Redesigning a minibinder for a Corynebacterium tail assembly chaperone

The target is a tail assembly chaperone from Corynebacterium.

Target sequence: MSAPSYDTIRAARAARLATDPFDPHKHSLMSHTPDGLPGGFLTLPDLGEAQMLAMREGMDLLCRLHDDDLVEEWIGDILTLAQDPETVGLLMVNVIRGIAPVLAARMGTDTHEHARELYRGFAFDAWMKNFNEKEAA

Starting binder: MDDFEKAMKEYFKFFLIEQFGYEEGSPEVDRKAEEMLENFLKKHPKDAEYLRLQFEFLKANGLLPN

Here is the predicted structure of the unmutated complex.
Amino acid sequence: MSAPSYDTIRAARAARLATDPFDPHKHSLMSHTPDGLPGGFLTLPDLGEAQMLAMREGMDLLCRLHDDDLVEEWIGDILTLAQDPETVGLLMVNVIRGIAPVLAARMGTDTHEHARELYRGFAFDAWMKNFNEKEAA
Amino acid sequence: MDDFEKAMKEYFKFFLIEQFGYEEGSPEVDRKAEEMLENFLKKHPKDAEYLRLQFEFLKANGLLPN
């Protein structure tokens, strides 16, 4: 009663990931040197899957904010999911995009206008495609 | 439409207004947000189920905005 129990969310998170694991290396691209020779393989996650994961993980963070240990665990969980620095950056940008409107609403109308300014410099095309695929396809 | 679905619709309206230039209060933003909600619930039912659980947890603990 004195603090909300996270156990139900922890179990649901584990189940959701078990059902649909995140693959940060789902797509492969062959890079080339300027003279056209193979430079190596680059891998990246599916952008839509990363954005949906980031939405879920952003809401998960909000469920952990009452307990500093759970927040530290969340940081470790993000690192585990991302596996490399580029994917960490991708996930964190999308986590911020996903939770900023919730934070702005909790902070009131004036702060909501500040969140609006933060979002204007970001592209949401992939985010909208994930939620609006029928029209975007 | 329950509280979760209403919250998701408002979330979509926020992004349509702020990022795509829709006019607040217009029938166009309302219709598009409802379409996005319907598409989300259809395309991502397991994500919707999990987000609903998170929403109910936040609501039960007084952590949602007014």

Nothing here is measured in a lab: every structure and every effect on binding is a model's prediction.

1. Problem: Do Glu18 to Ile, Gln54 to Met and Leu58 to Glu strengthen the starting binder's hold? Solution: No, predicted binding is far weaker, with no reliable pose. In helix 1, Glu18 gives up a salt bridge to the target's Arg116. In helix 3, Gln54 can no longer hydrogen-bond to the backbone of target Arg56, and a charge replaces the leucine resting on target Leu62 and Cys63. Any of these could be costly. The start remains the current lead.

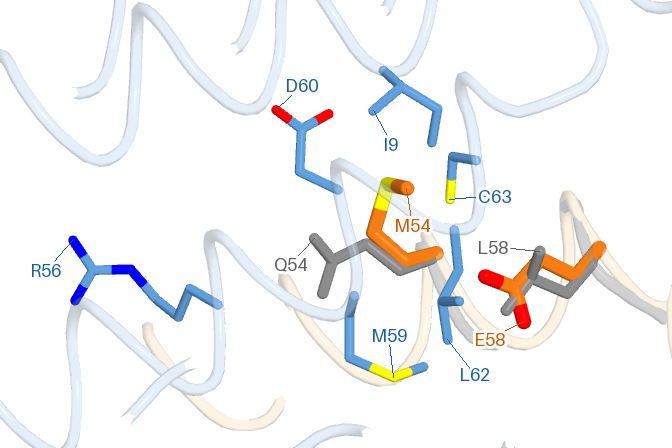
Gln54 to Met and Leu58 to Glu, overlaid on the earlier pose near target Arg56, Leu62 and Cys63, with old side chains gray, new ones orange and target residues blue. In every panel, a dashed line is a polar contact in that particular model; the discussion ignores those that don't recur across predictions.

2. Problem: How does the mutant with Gln19 to Glu, His44 to Tyr and Phe57 to Tyr fare against the current lead? Solution: It fares better in the prediction and takes over. Position 19 in helix 1, previously without a steady partner, forms a salt bridge with target Arg97. Tyr44, in a loop, keeps the histidine's contact with target Met52. Tyr57 retains the ring's packing on the target's Pro4, Ser5, Ile9 and Cys63, adding Tyr6 and a hydrogen bond to the Cys63 backbone. Either new polar link may help.

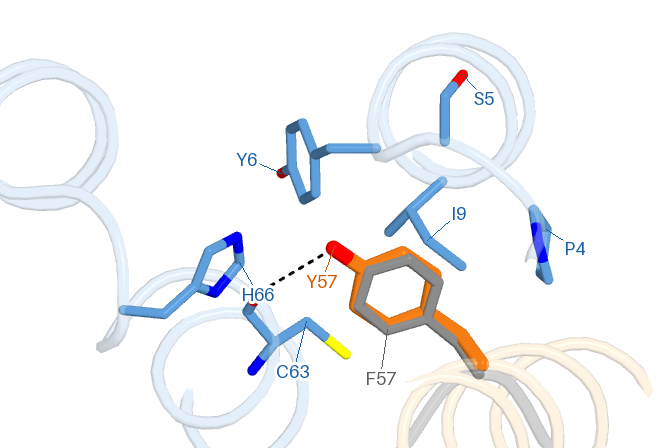
Phe57 to Tyr among target Pro4, Ser5, Tyr6, Ile9 and Cys63.

3. Problem: What is the net effect of Phe14 to Ile, Ile17 to His and Phe40 to Asn? Solution: A net loss in predicted binding. Phe14 in helix 1 lies on the target's Pro101 and Ala115, whereas isoleucine only grazes Arg116. In helix 2, Asn40 drops the ring's contact with target Met52. Position 17 has no steady partner either way. The binder shifts, plausibly because two aromatic supports are gone.

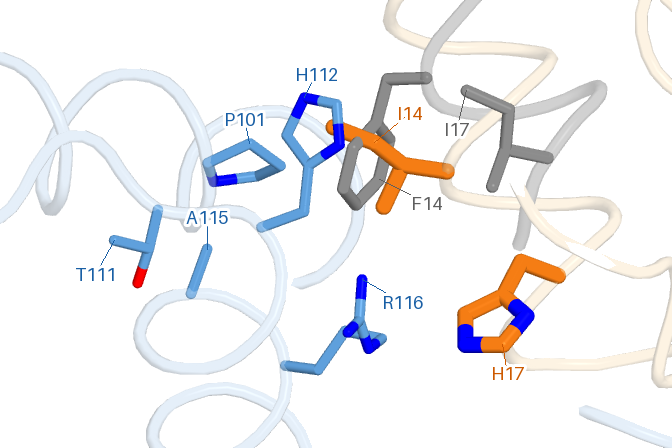
Phe14 to Ile and Ile17 to His near target Pro101, Ala115 and Arg116.

4. Problem: Are Lys46 to Asp, Tyr50 to Val and Tyr57 to Phe, all in helix 3, harmful or helpful? Solution: Very harmful, the model suggests, and it finds no convincing placement. Lys46 leans on the target's Arg16 and Thr19, while Tyr50 spans its Ala12, Arg13, Arg16 and Arg56, probably too much surface for valine to cover. The starting binder docks with Phe57, so the other two edits are likelier causes.

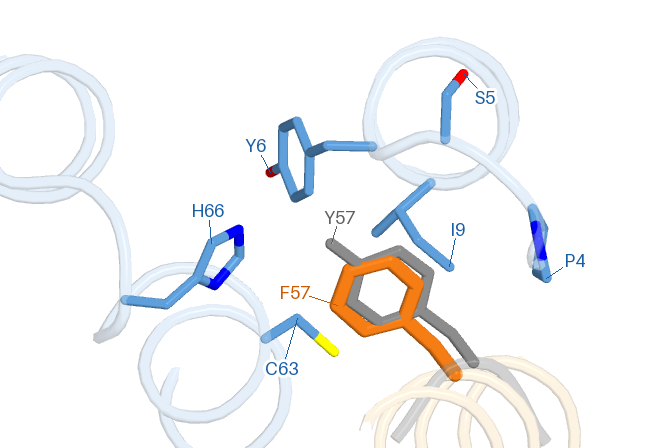
Tyr57 to Phe, overlaid on the earlier pose beside target Pro4, Tyr6 and Cys63.

5. Problem: How does binding shift, if at all, with Asp47 to Ala and Leu53 to Val? Solution: Predicted binding falls sharply, and the pose becomes uncertain. Asp47 in helix 3 forms salt bridges with the target's Arg16 and Arg56, which alanine cannot do. Further along, the shorter valine may not reach target Thr8 and Ile9 as Leu53 does.

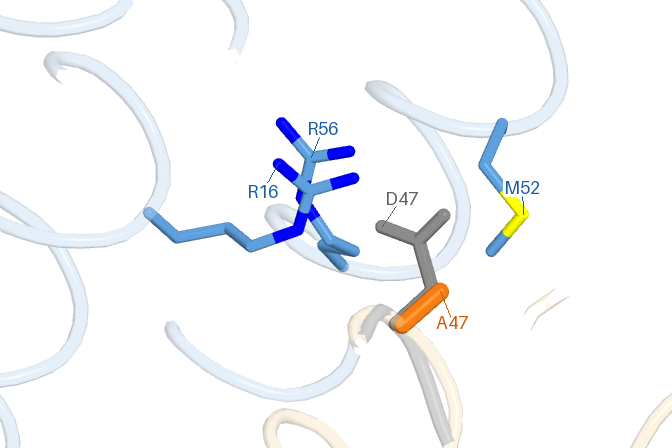
Asp47 to Ala, overlaid on the earlier pose by target Arg16, Met52 and Arg56.

6. Problem: Would dropping the mutant with Tyr11 to Phe and Gln54 to Glu mean missing a better binder? Solution: No, predicted binding declines. Phe11 in helix 1 still touches the target's Met55 and Gly98, but loses Pro101 and, lacking a hydroxyl, the hydrogen bond to the Gly98 backbone. Glu54 trades a backbone hydrogen bond with target Arg56 for one with Asp60, bringing two negative charges together, which is probably unfavorable.

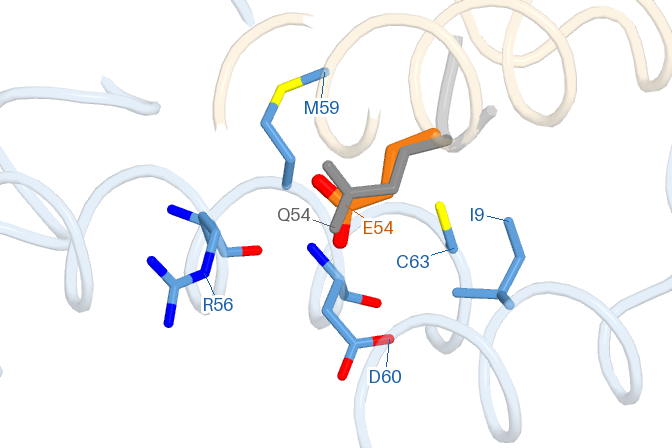
Gln54 to Glu near target Arg56, Met59, Asp60 and Cys63.

7. Problem: Do Tyr44 to Ile and Asp47 to Thr strengthen binding? Solution: No, it is expected to be much weaker, and no dependable complex emerges. Isoleucine removes the ring lying against target Met52. Threonine is polar but neutral, so it cannot replace the salt bridges to target Arg16 and Arg56. Both mutants lacking Asp47 lose their pose, which suggests the charge matters, though neither tests it alone.

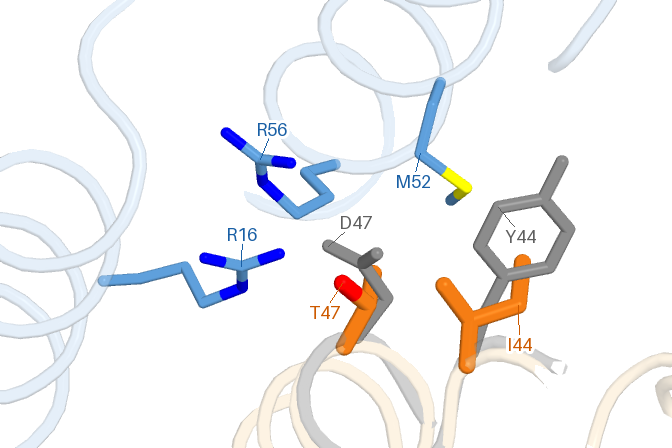
Asp47 to Thr and Tyr44 to Ile, overlaid on the earlier pose near target Arg16, Met52 and Arg56.

8. Problem: How does the mutant with Glu18 to Gln, Leu51 to Lys and Leu63 to Phe compare with the current lead? Solution: It fares far worse in the model, which cannot settle on a pose. Gln18 lacks the charge that pairs with target Arg116. Lys51 brings a charge to where leucine meets the target's oily Met55 and Met59, a likely mismatch. Leu63, in the closing loop, hydrogen-bonds to target Arg106 through its backbone, and the ring's effect there cannot be separated out.

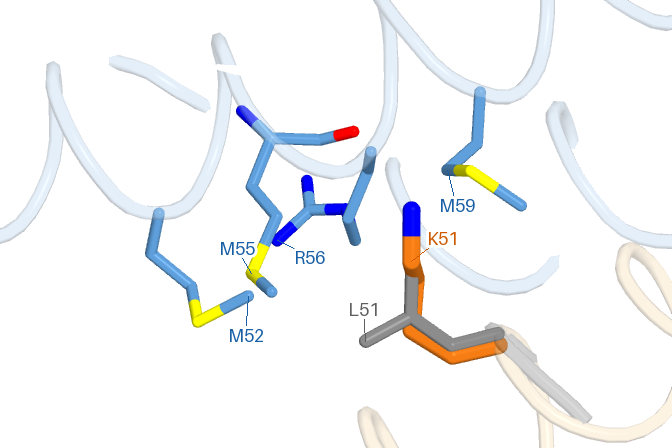
Leu51 to Lys, overlaid on the earlier pose by target Met52, Met55, Arg56 and Met59.

9. Problem: What is the net effect of Asn61 to Arg and Leu63 to Phe? Solution: A predicted net gain, making this the current lead. Arg61 in helix 3 keeps the asparagine's hydrogen bond to the backbone of target Pro4 and reaches further to bond with His66. Phe63 nestles against the target's Leu62, Leu65, Leu103 and Arg106, a largely hydrophobic patch suited to a ring. Its presence here suggests that the previous mutant suffers from its other edits.

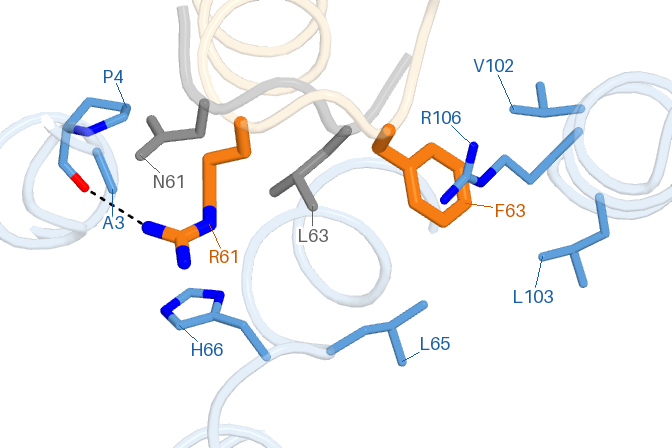
Leu63 to Phe and Asn61 to Arg near target Pro4, Leu65, His66, Leu103 and Arg106.

10. Problem: Are Glu19 to Gln, Ala60 to Gly and Phe63 to Leu harmful or helpful? Solution: Very harmful to predicted binding. Gln19 loses the salt bridge to target Arg97, and Leu63 leaves the target's leucine patch, only brushing Arg106. Gly60 gives up alanine's contact with target Pro4 and may loosen helix 3. The result fits a role for Glu19 and Phe63 without isolating either.

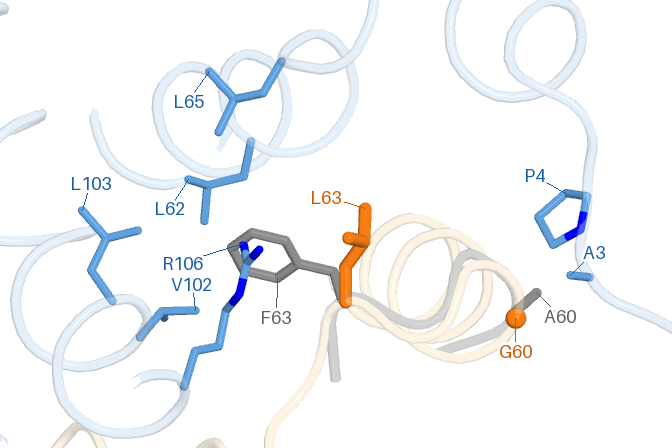
Phe63 to Leu and Ala60 to Gly near target Pro4, Leu62, Leu65 and Arg106.

11. Problem: Which way does binding move with Val29 to Leu, Asn39 to Glu and Leu51 to Phe? Solution: Upward, as computed, and this mutant becomes the current lead. Phe51 keeps leucine's contacts with the target's Met55, Arg56 and Met59 and adds Met52. Flexible methionines mold well around aromatic rings, making this a plausible source of the gain. Positions 29 and 39 in helix 2 have no steady target contact before or after, though they could act indirectly.

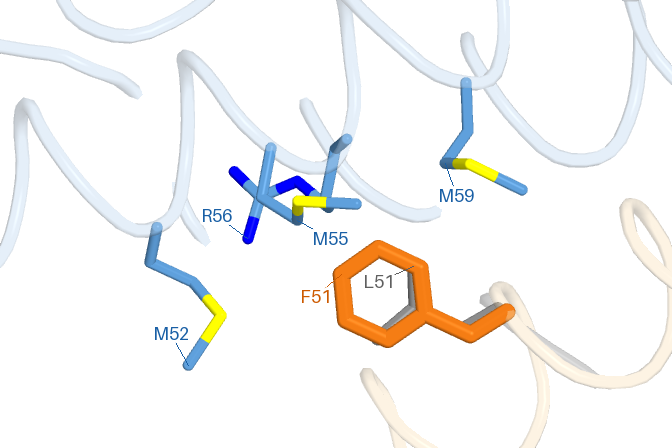
Leu51 to Phe against target Met52, Met55, Arg56 and Met59.

12. Problem: Would skipping the mutant with Glu18 to Asp and Tyr57 to Gln mean overlooking a better binder? Solution: No, predicted binding drops steeply, leaving no trustworthy pose. Glu18 now pairs with the target's Arg116 and Arg120 and rests on Tyr119. Aspartate keeps the charge but may lack the reach. Gln57 removes the broad ring covering target Pro4, Ser5, Tyr6, Ile9 and Cys63.

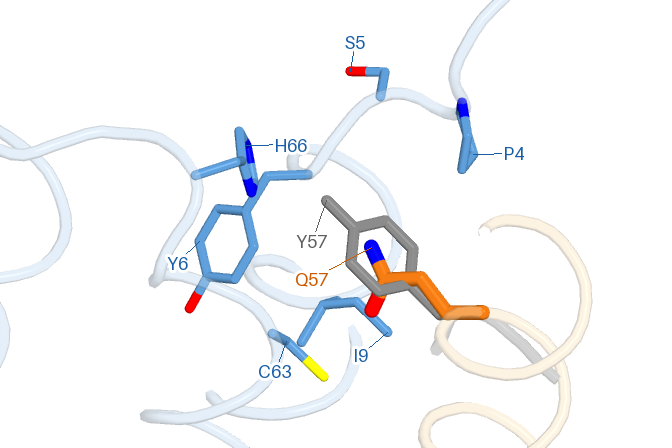
Tyr57 to Gln, overlaid on the earlier pose among target Pro4, Tyr6, Ile9 and Cys63.

13. Problem: Do Glu24 to Ile and Ala60 to Pro tighten binding? Solution: No, modelled binding weakens. Ile24, in the loop after helix 1, touches target His112 as glutamate does. Pro60 loses the contact with target Pro4, and proline tends to disrupt helices. The binder's Glu19 also parts from target Arg97 and Tyr119, a change the local contacts do not explain.

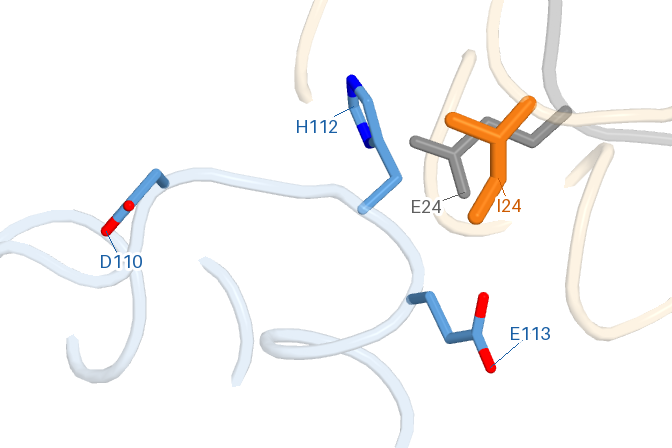
Glu24 to Ile near target Asp110, His112 and Glu113.

14. Problem: How does the mutant with Tyr11 to Phe, Phe14 to Gln and Phe15 to Trp fare? Solution: Far worse than the current lead, by prediction. Phe11 leaves the target's Met55, Gly98 and Pro101 for Tyr119 and Phe124. Gln14 exchanges broad packing for a hydrogen bond to target His112, and Trp15 moves from target Tyr119 to Met128, Lys129 and Asn132. Helix 1 seems to lose its seat, along with its salt bridges to target Arg97 and Arg116.

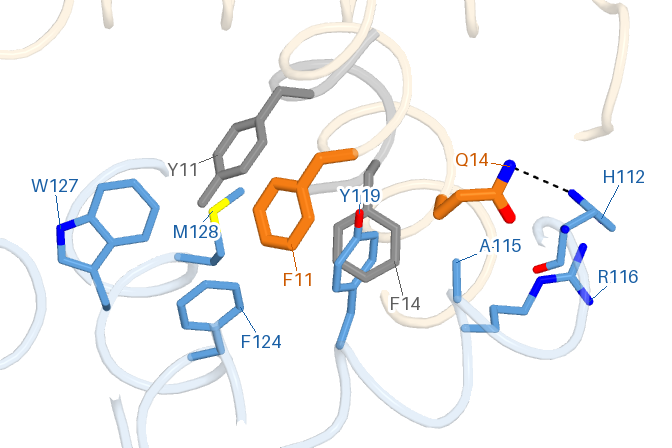
Tyr11 to Phe and Phe14 to Gln near target His112, Arg116, Tyr119 and Phe124.

15. Problem: What is the net effect of Phe14 to His, Tyr50 to Phe and Leu64 to Phe? Solution: A predicted net loss. His14 hydrogen-bonds to target Arg116 but abandons Pro101, Ala115 and Tyr119. Phe50 keeps most of tyrosine's contacts, except target Arg16. In the closing loop, Phe64 presses on target Val102, which leucine only skims, but this apparently cannot offset the losses.

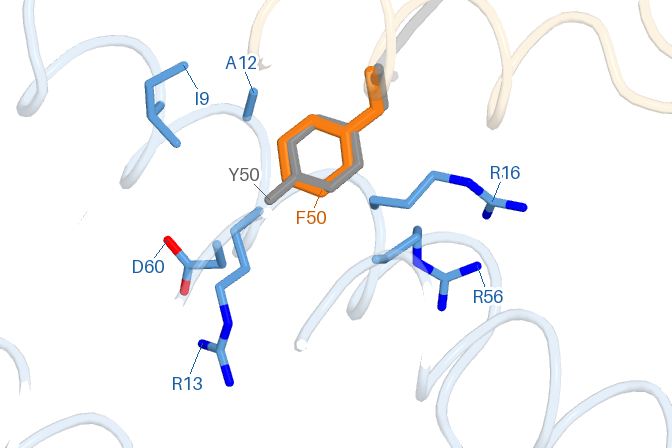
Tyr50 to Phe beside target Ala12, Arg13, Arg16 and Arg56.

16. Problem: Are Phe14 to Met, Glu24 to Asp and Lys46 to Arg harmful or helpful? Solution: Harmful, according to the model. Met14 holds the target's Ala115, Arg116 and Tyr119 but misses Pro101. Asp24 gains a hydrogen bond to target His112 yet sits near the negative Glu113, while Arg46 approaches the positive target Arg16. Repulsion may therefore add to the thinner packing.

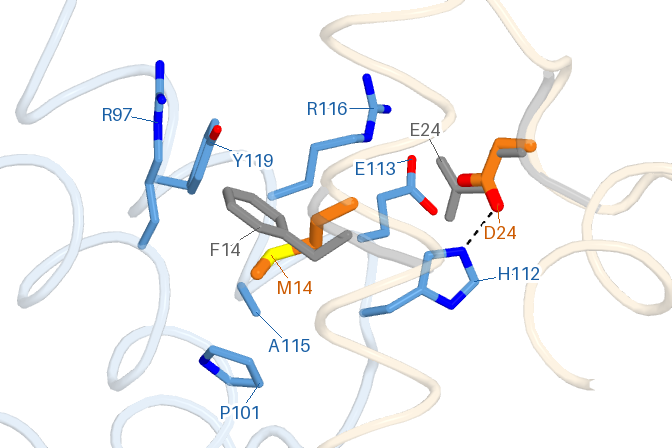
Phe14 to Met and Glu24 to Asp near target Pro101, His112, Glu113 and Arg116, with the old binder overlaid on the new pose.

The best design overall is mutant 11, which has a confidently modelled interface and is predicted to bind far better than the start. It carries Gln19 to Glu, Val29 to Leu, Asn39 to Glu, His44 to Tyr, Leu51 to Phe, Phe57 to Tyr, Asn61 to Arg and Leu63 to Phe.

Final binder: MDDFEKAMKEYFKFFLIEEFGYEEGSPELDRKAEEMLEEFLKKYPKDAEYFRLQFEYLKARGFLPN

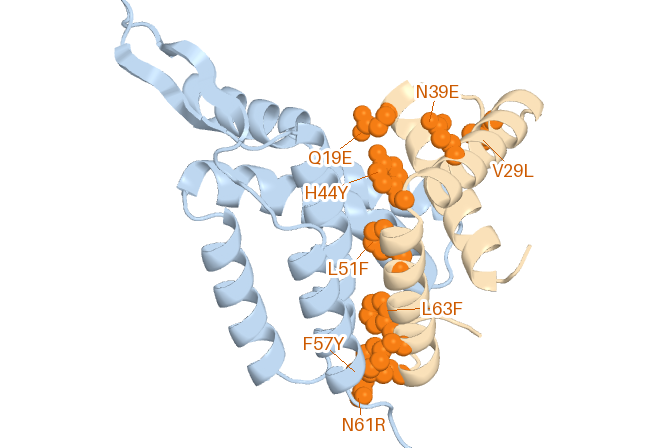
The final complex, with the target pale blue, the binder pale orange and side chains that differ from the start as orange spheres.

So what does this target want? Since every mutant combines edits, each preference is an inference. The predictions favor aromatic rings on the binder: Tyr11 by target Gly98, Phe14 across target Pro101 and Tyr119, Tyr50 by target Arg13 and Arg16, Phe51 among the target's methionines, Tyr57 by its N-terminus and Phe63 on its leucines. They also favor acids facing the target's arginines, with Glu18 at Arg116 and Arg120, Glu19 at Arg97, and Asp47 at Arg16 and Arg56. A neutral Gln54, a small Ala60 and a long, hydrogen-bonding Arg61 round out helix 3.

The predictions argue against shrinking those rings, neutralizing or shortening those acids, and putting charges at the hydrophobic positions 51 and 58. They also discourage glycine or proline at position 60, and new like charges beside the target's Asp60, Glu113 or Arg16.